Student: The target is a YlbF family regulator from Bacillota: MKQLNHSLDYAKKINDYLLNLEVIKEYQKYEKIIHQDNKIIELEAKIKAYQKKIVNQKANQDENVVETIEEYQKIKNDFENHPIVVNYLYLKEEVDEILQSITSYINGQLLK

The starting antibody Fv, with heavy (HC) and light (LC) chains each numbered sequentially, is: VH: QVQLQQSGPRLVRPSQTLSLTCAISGDSITTEFIRWSWIRQSPSRGLEWLGRTARLSPSFNKYAVSVESRITVNPDTSRNQFTLQLNSVTPEDTALYYCARAHTRPGAINLLDYWGQGTLVTVSS VL: QSALTQPASVSGSPGQSITISCTGTSSDTGAFALVHWYQQHPDKAPKVLLYEVSKRPSGVSSRFSGSKSGNTASLTISGLQAEDQADYHCQSLKGIFVVVFGGGTKLTVL

The predicted pose of the binder on its target:
Amino acid sequence: MKQLNHSLDYAKKINDYLLNLEVIKEYQKYEKIIHQDNKIIELEAKIKAYQKKIVNQKANQDENVVETIEEYQKIKNDFENHPIVVNYLYLKEEVDEILQSITSYINGQLLK
Amino acid sequence: QVQLQQSGPRLVRPSQTLSLTCAISGDSITTEFIRWSWIRQSPSRGLEWLGRTARLSPSFNKYAVSVESRITVNPDTSRNQFTLQLNSVTPEDTALYYCARAHTRPGAINLLDYWGQGTLVTVSS
Amino acid sequence: QSALTQPASVSGSPGQSITISCTGTSSDTGAFALVHWYQQHPDKAPKVLLYEVSKRPSGVSSRFSGSKSGNTASLTISGLQAEDQADYHCQSLKGIFVVVFGGGTKLTVL
């Protein structure tokens, strides 16, 4: 019990450090903006609807699946090219690199 | 005032490694929201982005697909500089090479606001 | 091969307005959310002219403006001056992380 509580204290300190990084603050800002933007929400909903439609069409050997995939790709490109989405995805990669670097360092020390 | 000073050989033989250095003054190689890039320019291909450093580890560097099997960009935080190594060069790698500072802050992703003076590298036997 | 198409050359007389286009295809994802423009005089490195389509850094004349419609970004230079004679490059993304440039446009001031 005492060792578990002590380990959680160190985990909290790491989390507090990460939450103070400017890149993490920018990531959190863009995550909020994405969830509040009606146009992006609409694009995400269309993407999900097309993904389901394509799965169903493939299962039923529907020849229209090719046209549906073309329409899906156009909407997916609109979503991925949206300025807010591009900035968000770039920030997410930066955050992932920080997290992977921490994991790689810990793993490297354990193998010594 | 940010300045990028390039150095390196102007003539490289085919199959050898092209190696260039970019020294940074007025900024730090570890500055948040800044990455360090290499670009080359030739009459036949115009400007061609080659790659850029990552935040923490070179294993996360990003490279152009056309050169990713041959390119390495190495940051050197102690000397505040970064290098380009391009292996197995051919005459098609003859170009004017630039280093540049790149932004990663929202709204300016991959904006190249400061450039080195350029180094003309000729690959010839 | 460039993923962004620019005219190879344009020309204009002093005082005129000219427009340089930069066009991608629908397959060049990410390209037009974050278009940047660079001006390059002979024997000089490129320098930032516009970023994020239309934003001007400090020190760039308001004679330079940018816009985007569909897959085409445009650089407009009003009140053309002799010092505007240079090469102009557009830049965008292929995917999220790969930088691409247009082929460049040589502007001649007559």
């Amino acid at each position: 019990m005492k060792q578990l509580n002590h380990s959680l204290d160190y985990a909290k300190k790491i989390n507090d450090y990460l939450l103070n990084l400017e890149v993490i603050k920018e990531y959190q800002k863009y995550e909020k903006i994405i969830h509040q933007d009606n146009k992006i929400i609409e694009l995400e909903a269309k993407i999900k609807a097309y993904q389901k439609k394509i799965v169903n069409q493939k299962a039923n050997q529907d020849e229209n699946v090719v046209e549906t995939i073309e329409e899906y790709q156009k909407i997916k490109n609109d979503f991925e090219n949206h300025p807010i989405v591009v900035n968000y995805l770039y920030l997410k990669e930066e955050v992932d690199e920080i997290l992977q670097s921490i994991t790689s360092y810990i793993n490297g020390q354990l193998l010594k | 005032q940010v300045q990028l000073q390039q150095s390196g050989p102007r003539l490289v033989r085919p199959s050898q490694t092209l190696s260039l250095t970019c020294a940074i003054s007025g900024d730090s190689i570890t500055t948040e929201f800044i990455r360090w890039s290499w670009i080359r320019q030739s009459p036949s291909r115009g400007l061609e982005w080659l790659g850029r450093t990552a935040r923490l580890s070179p294993s996360f560097n990003k490279y152009a697909v056309s050169v990713e099997s041959r390119i390495t960009v190495n940051p050197d935080t102690s000397r505040n500089q970064f290098t380009l190594q391009l292996n197995s060069v051919t005459p098609e790698d003859t170009a004017l090479y630039y280093c540049a500072r790149a932004h990663t802050r929202p709204g300016a992703i991959n904006l190249l606001d400061y450039w080195g003076q350029g180094t003309l590298v000729t690959v010839s036997s | 091969q460039s993923a962004l198409t620019q005219p190879a050359s344009v020309s204009g007389s002093p005082g005129q307005s000219i427009t340089i286009s930069c066009t991608g295809t629908s397959s060049d994802t990410g390209a037009f959310a974050l278009v940047h423009w660079y001006q390059q005089h002979p024997d000089k490195a490129p320098k930032v002219l516009l970023y994020e389509v239309s934003k001007r850094p400090s020190g760039v004349s308001s004679r330079f403006s940018g816009s985007k419609s569909g897959n085409t970004a445009s650089l407009t230079i009003s009140g053309l001056q002799a010092e505007d004679q240079a090469d102009y490059h557009c830049q965008s993304l292929k995917g999220i992380f790969v930088v691409v440039f247009g082929g460049g446009t040589k502007l001649t001031v007559l």

All structures and outcomes here are computed, and none is confirmed by experiment.

The first mutant combines HC F60W and LC V98R. HC F60 lies against target E97 and Q100, while LC V98 makes no lasting contact. Would the pair be worth keeping?

Tutor: Yes, predicted binding improves, and this becomes the running best. HC W60 also reaches target E93 and D96, and the backbones of HC L56 and S57 gain hydrogen bonds to target E97. LC R98 finds no stable partner, so the broader ring is the likelier contributor.

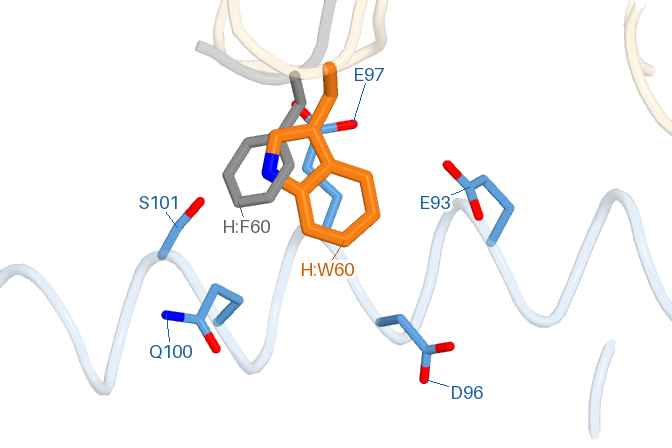
HC F60W beside target E93, D96, E97 and Q100, with the old side chain gray, the new one orange and target residues blue. The close-ups each come from a single predicted structure, whose polar contacts are dashed; only those that persist from model to model count as bonds in the text.

Student: HC I34 has no regular target contact, and HC W60 covers that acidic patch. Are HC I34R and W60S deleterious?

Tutor: Yes, modelled binding weakens. HC R34 stays unengaged, S60 touches only target E97, and HC residues 55 to 57 lose their backbone bonds to E97. Serine is probably too small to support this loop.

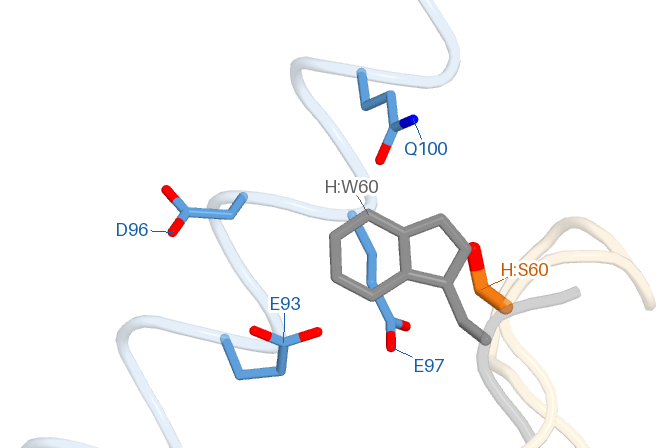
HC W60S near target E93, D96, E97 and Q100.

Student: HC R55 contacts target E94, E97 and I98; LC F97 contacts target Y90 and E93. Do HC R55G and LC F97N improve, impair or maintain binding?

Tutor: They likely impair it greatly. HC G55 loses contact, and its neighbours' backbone bonds to target E97 disappear. LC N97 hydrogen-bonds to target E93 but leaves Y90. A looser loop and lost aromatic packing could both contribute.

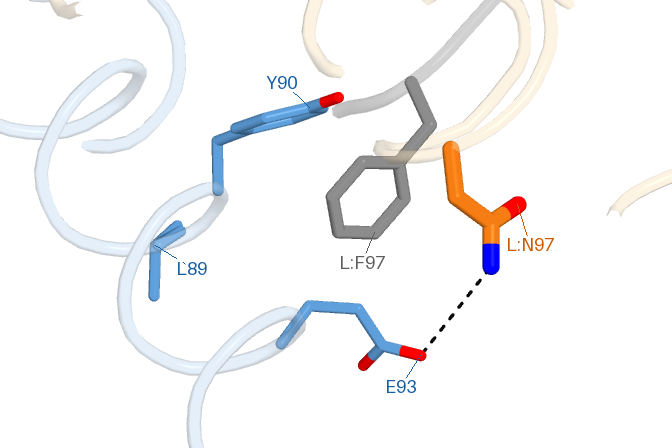
LC F97N near target L89, Y90 and E93.

Student: HC A54 grazes target E97, and HC P106 rests on target Y30, N87 and L91. Would HC A54Y with P106E be worth adopting?

Tutor: No, predicted binding declines sharply. The complex cannot be placed reliably, so there are no contacts to explain why.

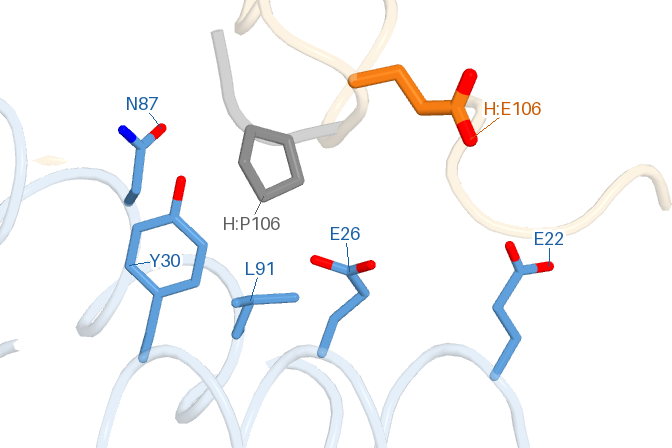
HC P106E, laid onto the earlier design's pose, near target Y30, N87 and L91.

Student: HC W60 spans target E93, D96, E97 and Q100; LC A31 just brushes target N81. Are HC W60R and LC A31R harmful?

Tutor: No, they are predicted to help, and both carry forward. HC R60 lies along target D96 and E97 and hydrogen-bonds to Q100, while LC R31 settles against target N81. Positive charge plausibly suits the acidic patch, though either mutation could be responsible.

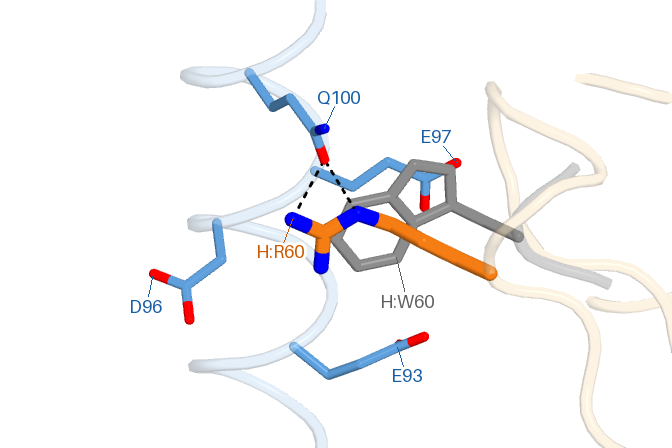
HC W60R near target E93, D96, E97 and Q100.

Student: HC R35 forms salt bridges with target E93 and E94, and HC I109 sits on target V86 and Y90. What is your estimate for HC R35K with I109M?

Tutor: Binding likely suffers badly. HC K35 bridges only to target E94, and HC M109 trades target V86 for N87. The backbone bond from HC F33 to target E94 also goes. Lysine's more limited hydrogen bonding or methionine's length may be at fault.

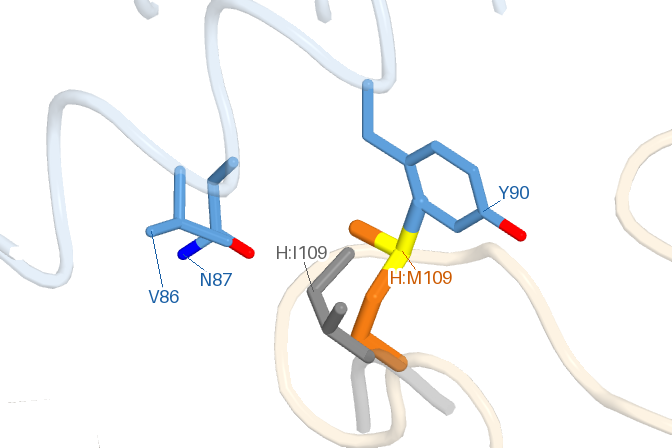
HC I109M near target V86, N87 and Y90.

Student: HC L56 touches target E97 and I98; LC I96 touches target E80 and L89. Would HC L56I and LC I96Y be worth keeping?

Tutor: No, computed binding falls steeply. HC I56 adds target S101 and LC Y96 hydrogen-bonds to target E80, but HC F33 and R35 lose their links to target E94 and E93, respectively. The altered shapes may disturb the wider fit.

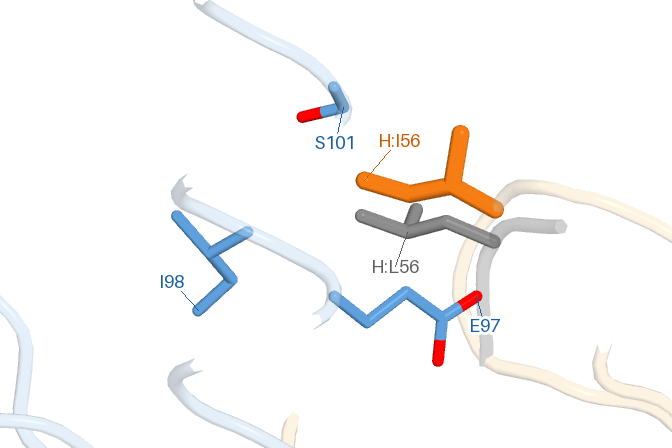
HC L56I near target E97, I98 and S101.

Student: Take HC L56R, replacing that same leucine, with LC R98V, where the arginine only skims target Y90. Is that deleterious?

Tutor: Yes, severely, in the prediction. HC R56 keeps the backbone bond to target E97 but loses the packing on E97 and I98, and LC V98 has no stable contact. Losing hydrophobic contact with target I98 is a plausible cause.

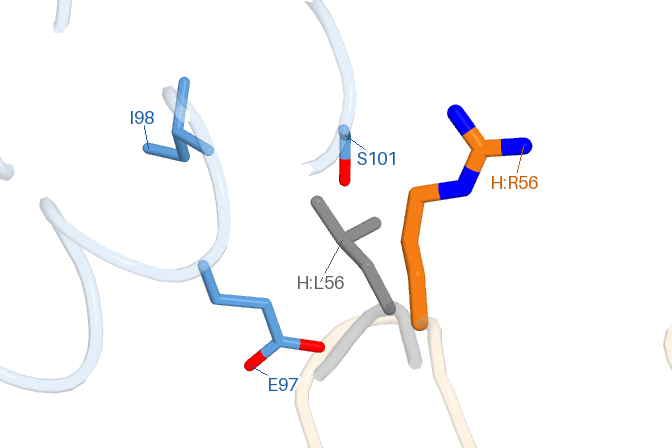
HC L56R near target E97, I98 and S101.

Student: HC A54 hardly reaches target E97, while HC I109 meets target V86 and Y90. How would binding fare with HC A54R and I109Y?

Tutor: Likely far worse. HC R54 forms a salt bridge with target E97 and HC Y109 hydrogen-bonds to target E94, but the binder shifts, and HC F33 loses target L91 and E94. Tyrosine may be too bulky for the original pose.

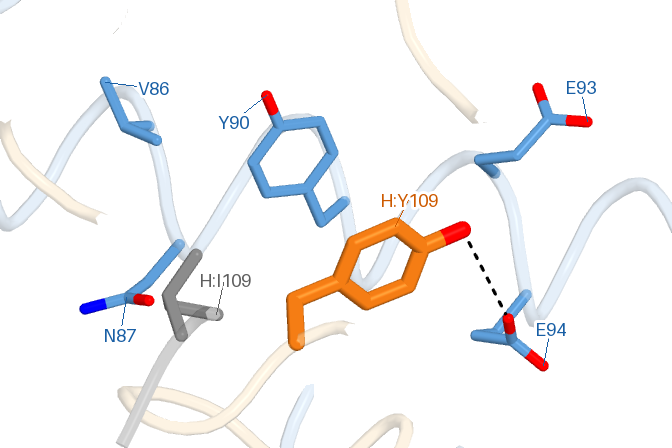
HC I109Y near target V86, Y90 and E94.

Student: What about HC I109V at that site, plus HC R35S, replacing the arginine paired with target E93 and E94? Are they worth keeping?

Tutor: Not especially; predicted binding barely changes, and the running best stands. HC S35 loses contact, and V109 keeps target Y90. HC R60 and K62 now bridge to target E93, perhaps compensating. This hints that methionine was the larger problem in the HC R35K and I109M mutant.

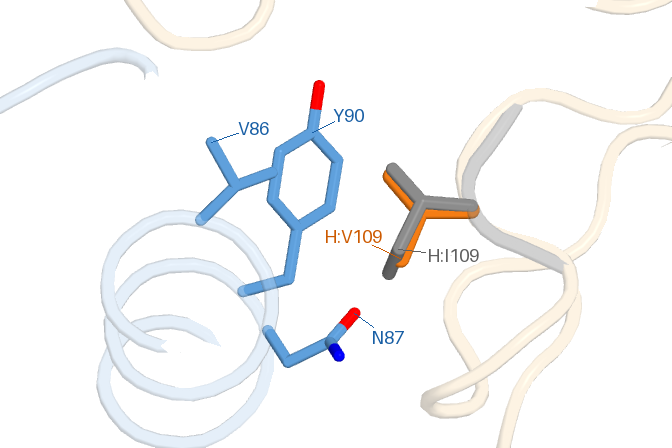
HC I109V near target V86, N87 and Y90.

Student: HC N110 rests on and hydrogen-bonds to target Y90, and HC L56 lies on target E97 and I98. Do HC L56I and N110F hurt?

Tutor: Yes, modelled binding is much weaker. HC F110 touches target Y90 without the hydrogen bond, and HC I56 moves its packing from target E97 toward S101. Both mutants containing HC L56I fare poorly, which suggests leucine's shape matters, although neither isolates it.

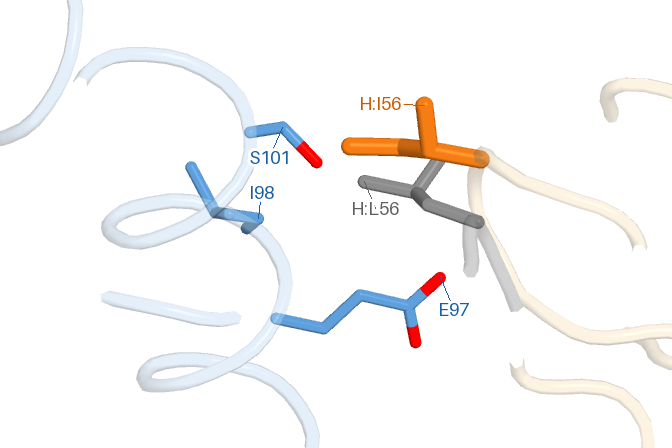
HC L56I beside target E97, I98 and S101.

Student: HC I109 contacts target V86 and Y90; LC L34 contacts target P83 and V86. Do HC I109V and LC L34Y improve, impair or maintain binding?

Tutor: They likely improve it, and both join the running best. HC V109 retains the same partners, and the HC G107 backbone gains a hydrogen bond to target N87. LC Y34 makes no lasting contact. Valine may let the loop settle, but the contacts do not clearly explain the gain.

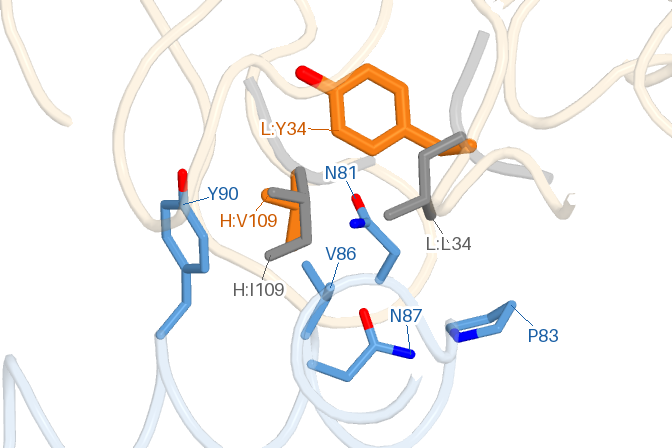
HC I109V and LC L34Y near target P83, V86, N87 and Y90.

Student: HC N110 still bonds to target Y90, while LC R31 now has no consistent partner. Would HC N110H and LC R31L be worth adopting?

Tutor: No, predicted binding declines. HC H110 preserves the bond and LC L31 touches target N81, but HC G107 loses target N87 and LC L93 loses target Y90. Histidine may crowd its neighbours, or the lost positive charge may matter against this acidic target.

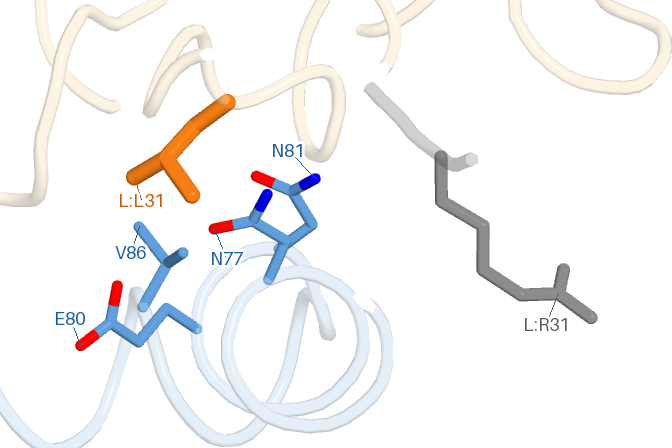
LC R31L near target E80 and N81, with the old binder laid onto the new pose.

Student: LC I96 leans on target L89, and LC F97 on target L89, Y90 and E93. Are LC I96V and F97R deleterious?

Tutor: Yes, binding is expected to weaken. LC V96 swaps target L89 for E80. LC R97 still touches target L89 and Y90, bonds to the L89 backbone and bridges to E93, but loses its backbone bond to Y90. HC R35 loses target E93, so the arginines may be competing.

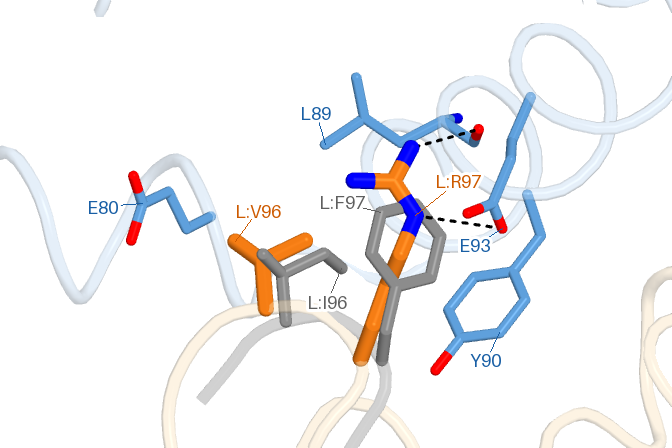
LC F97R and I96V near target E80, L89, Y90 and E93.

Student: HC R60 engages target D96, E97 and Q100; HC V109 sits on target V86 and Y90. What do you expect from HC R60Y with V109W?

Tutor: Likely a large loss of binding. HC Y60 covers target E93, D96 and E97 without bonding to Q100. HC W109 leaves target V86 for N87 and L91 while keeping Y90, and HC F33 loses target E94. Excess bulk at HC 109 would fit the methionine and tyrosine mutants too.

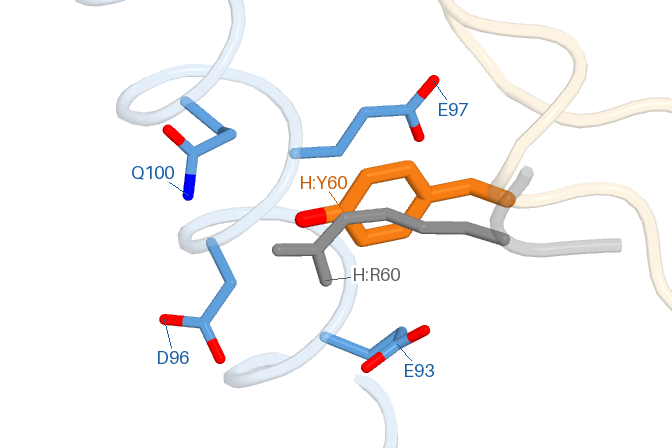
HC R60Y near target E93, D96, E97 and Q100.

Student: Which design ranks highest overall?

Tutor: The one carrying HC F60R and I109V with LC A31R, L34Y and V98R. It has a confidently modelled interface and is predicted to bind far better than the start: VH: QVQLQQSGPRLVRPSQTLSLTCAISGDSITTEFIRWSWIRQSPSRGLEWLGRTARLSPSRNKYAVSVESRITVNPDTSRNQFTLQLNSVTPEDTALYYCARAHTRPGAVNLLDYWGQGTLVTVSS VL: QSALTQPASVSGSPGQSITISCTGTSSDTGRFAYVHWYQQHPDKAPKVLLYEVSKRPSGVSSRFSGSKSGNTASLTISGLQAEDQADYHCQSLKGIFRVVFGGGTKLTVL

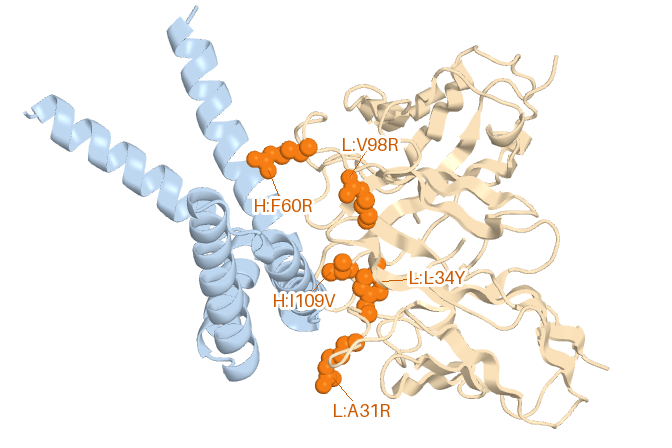
The whole final complex, with the target pale blue, the binder pale orange and side chains that differ from the start as orange spheres.

Student: What does this target want from a binder?

Tutor: The mutations come in pairs, so preferences at single positions are inferences. Along the acidic helical stretch from target E93 to E97, the predictions favor arginines, as at HC 52, 55 and 60, while HC R35 appears replaceable. They also favor backbone bonds from HC 55 to 57 onto target E97, with leucine at HC 56 against target I98.

Around target Y90, they favor compact valine at HC 109, small polar asparagine at HC 110 and aromatic LC F97, with LC I96 on target L89. HC P106 covers target Y30, N87 and L91, and HC E32 and F33 hold target E22 and V23.

They disfavor bulk at HC 109, very small residues at HC 55 or 60, and polar replacements for LC F97. A new salt bridge or hydrogen bond is not expected to pay when it displaces the contacts around it.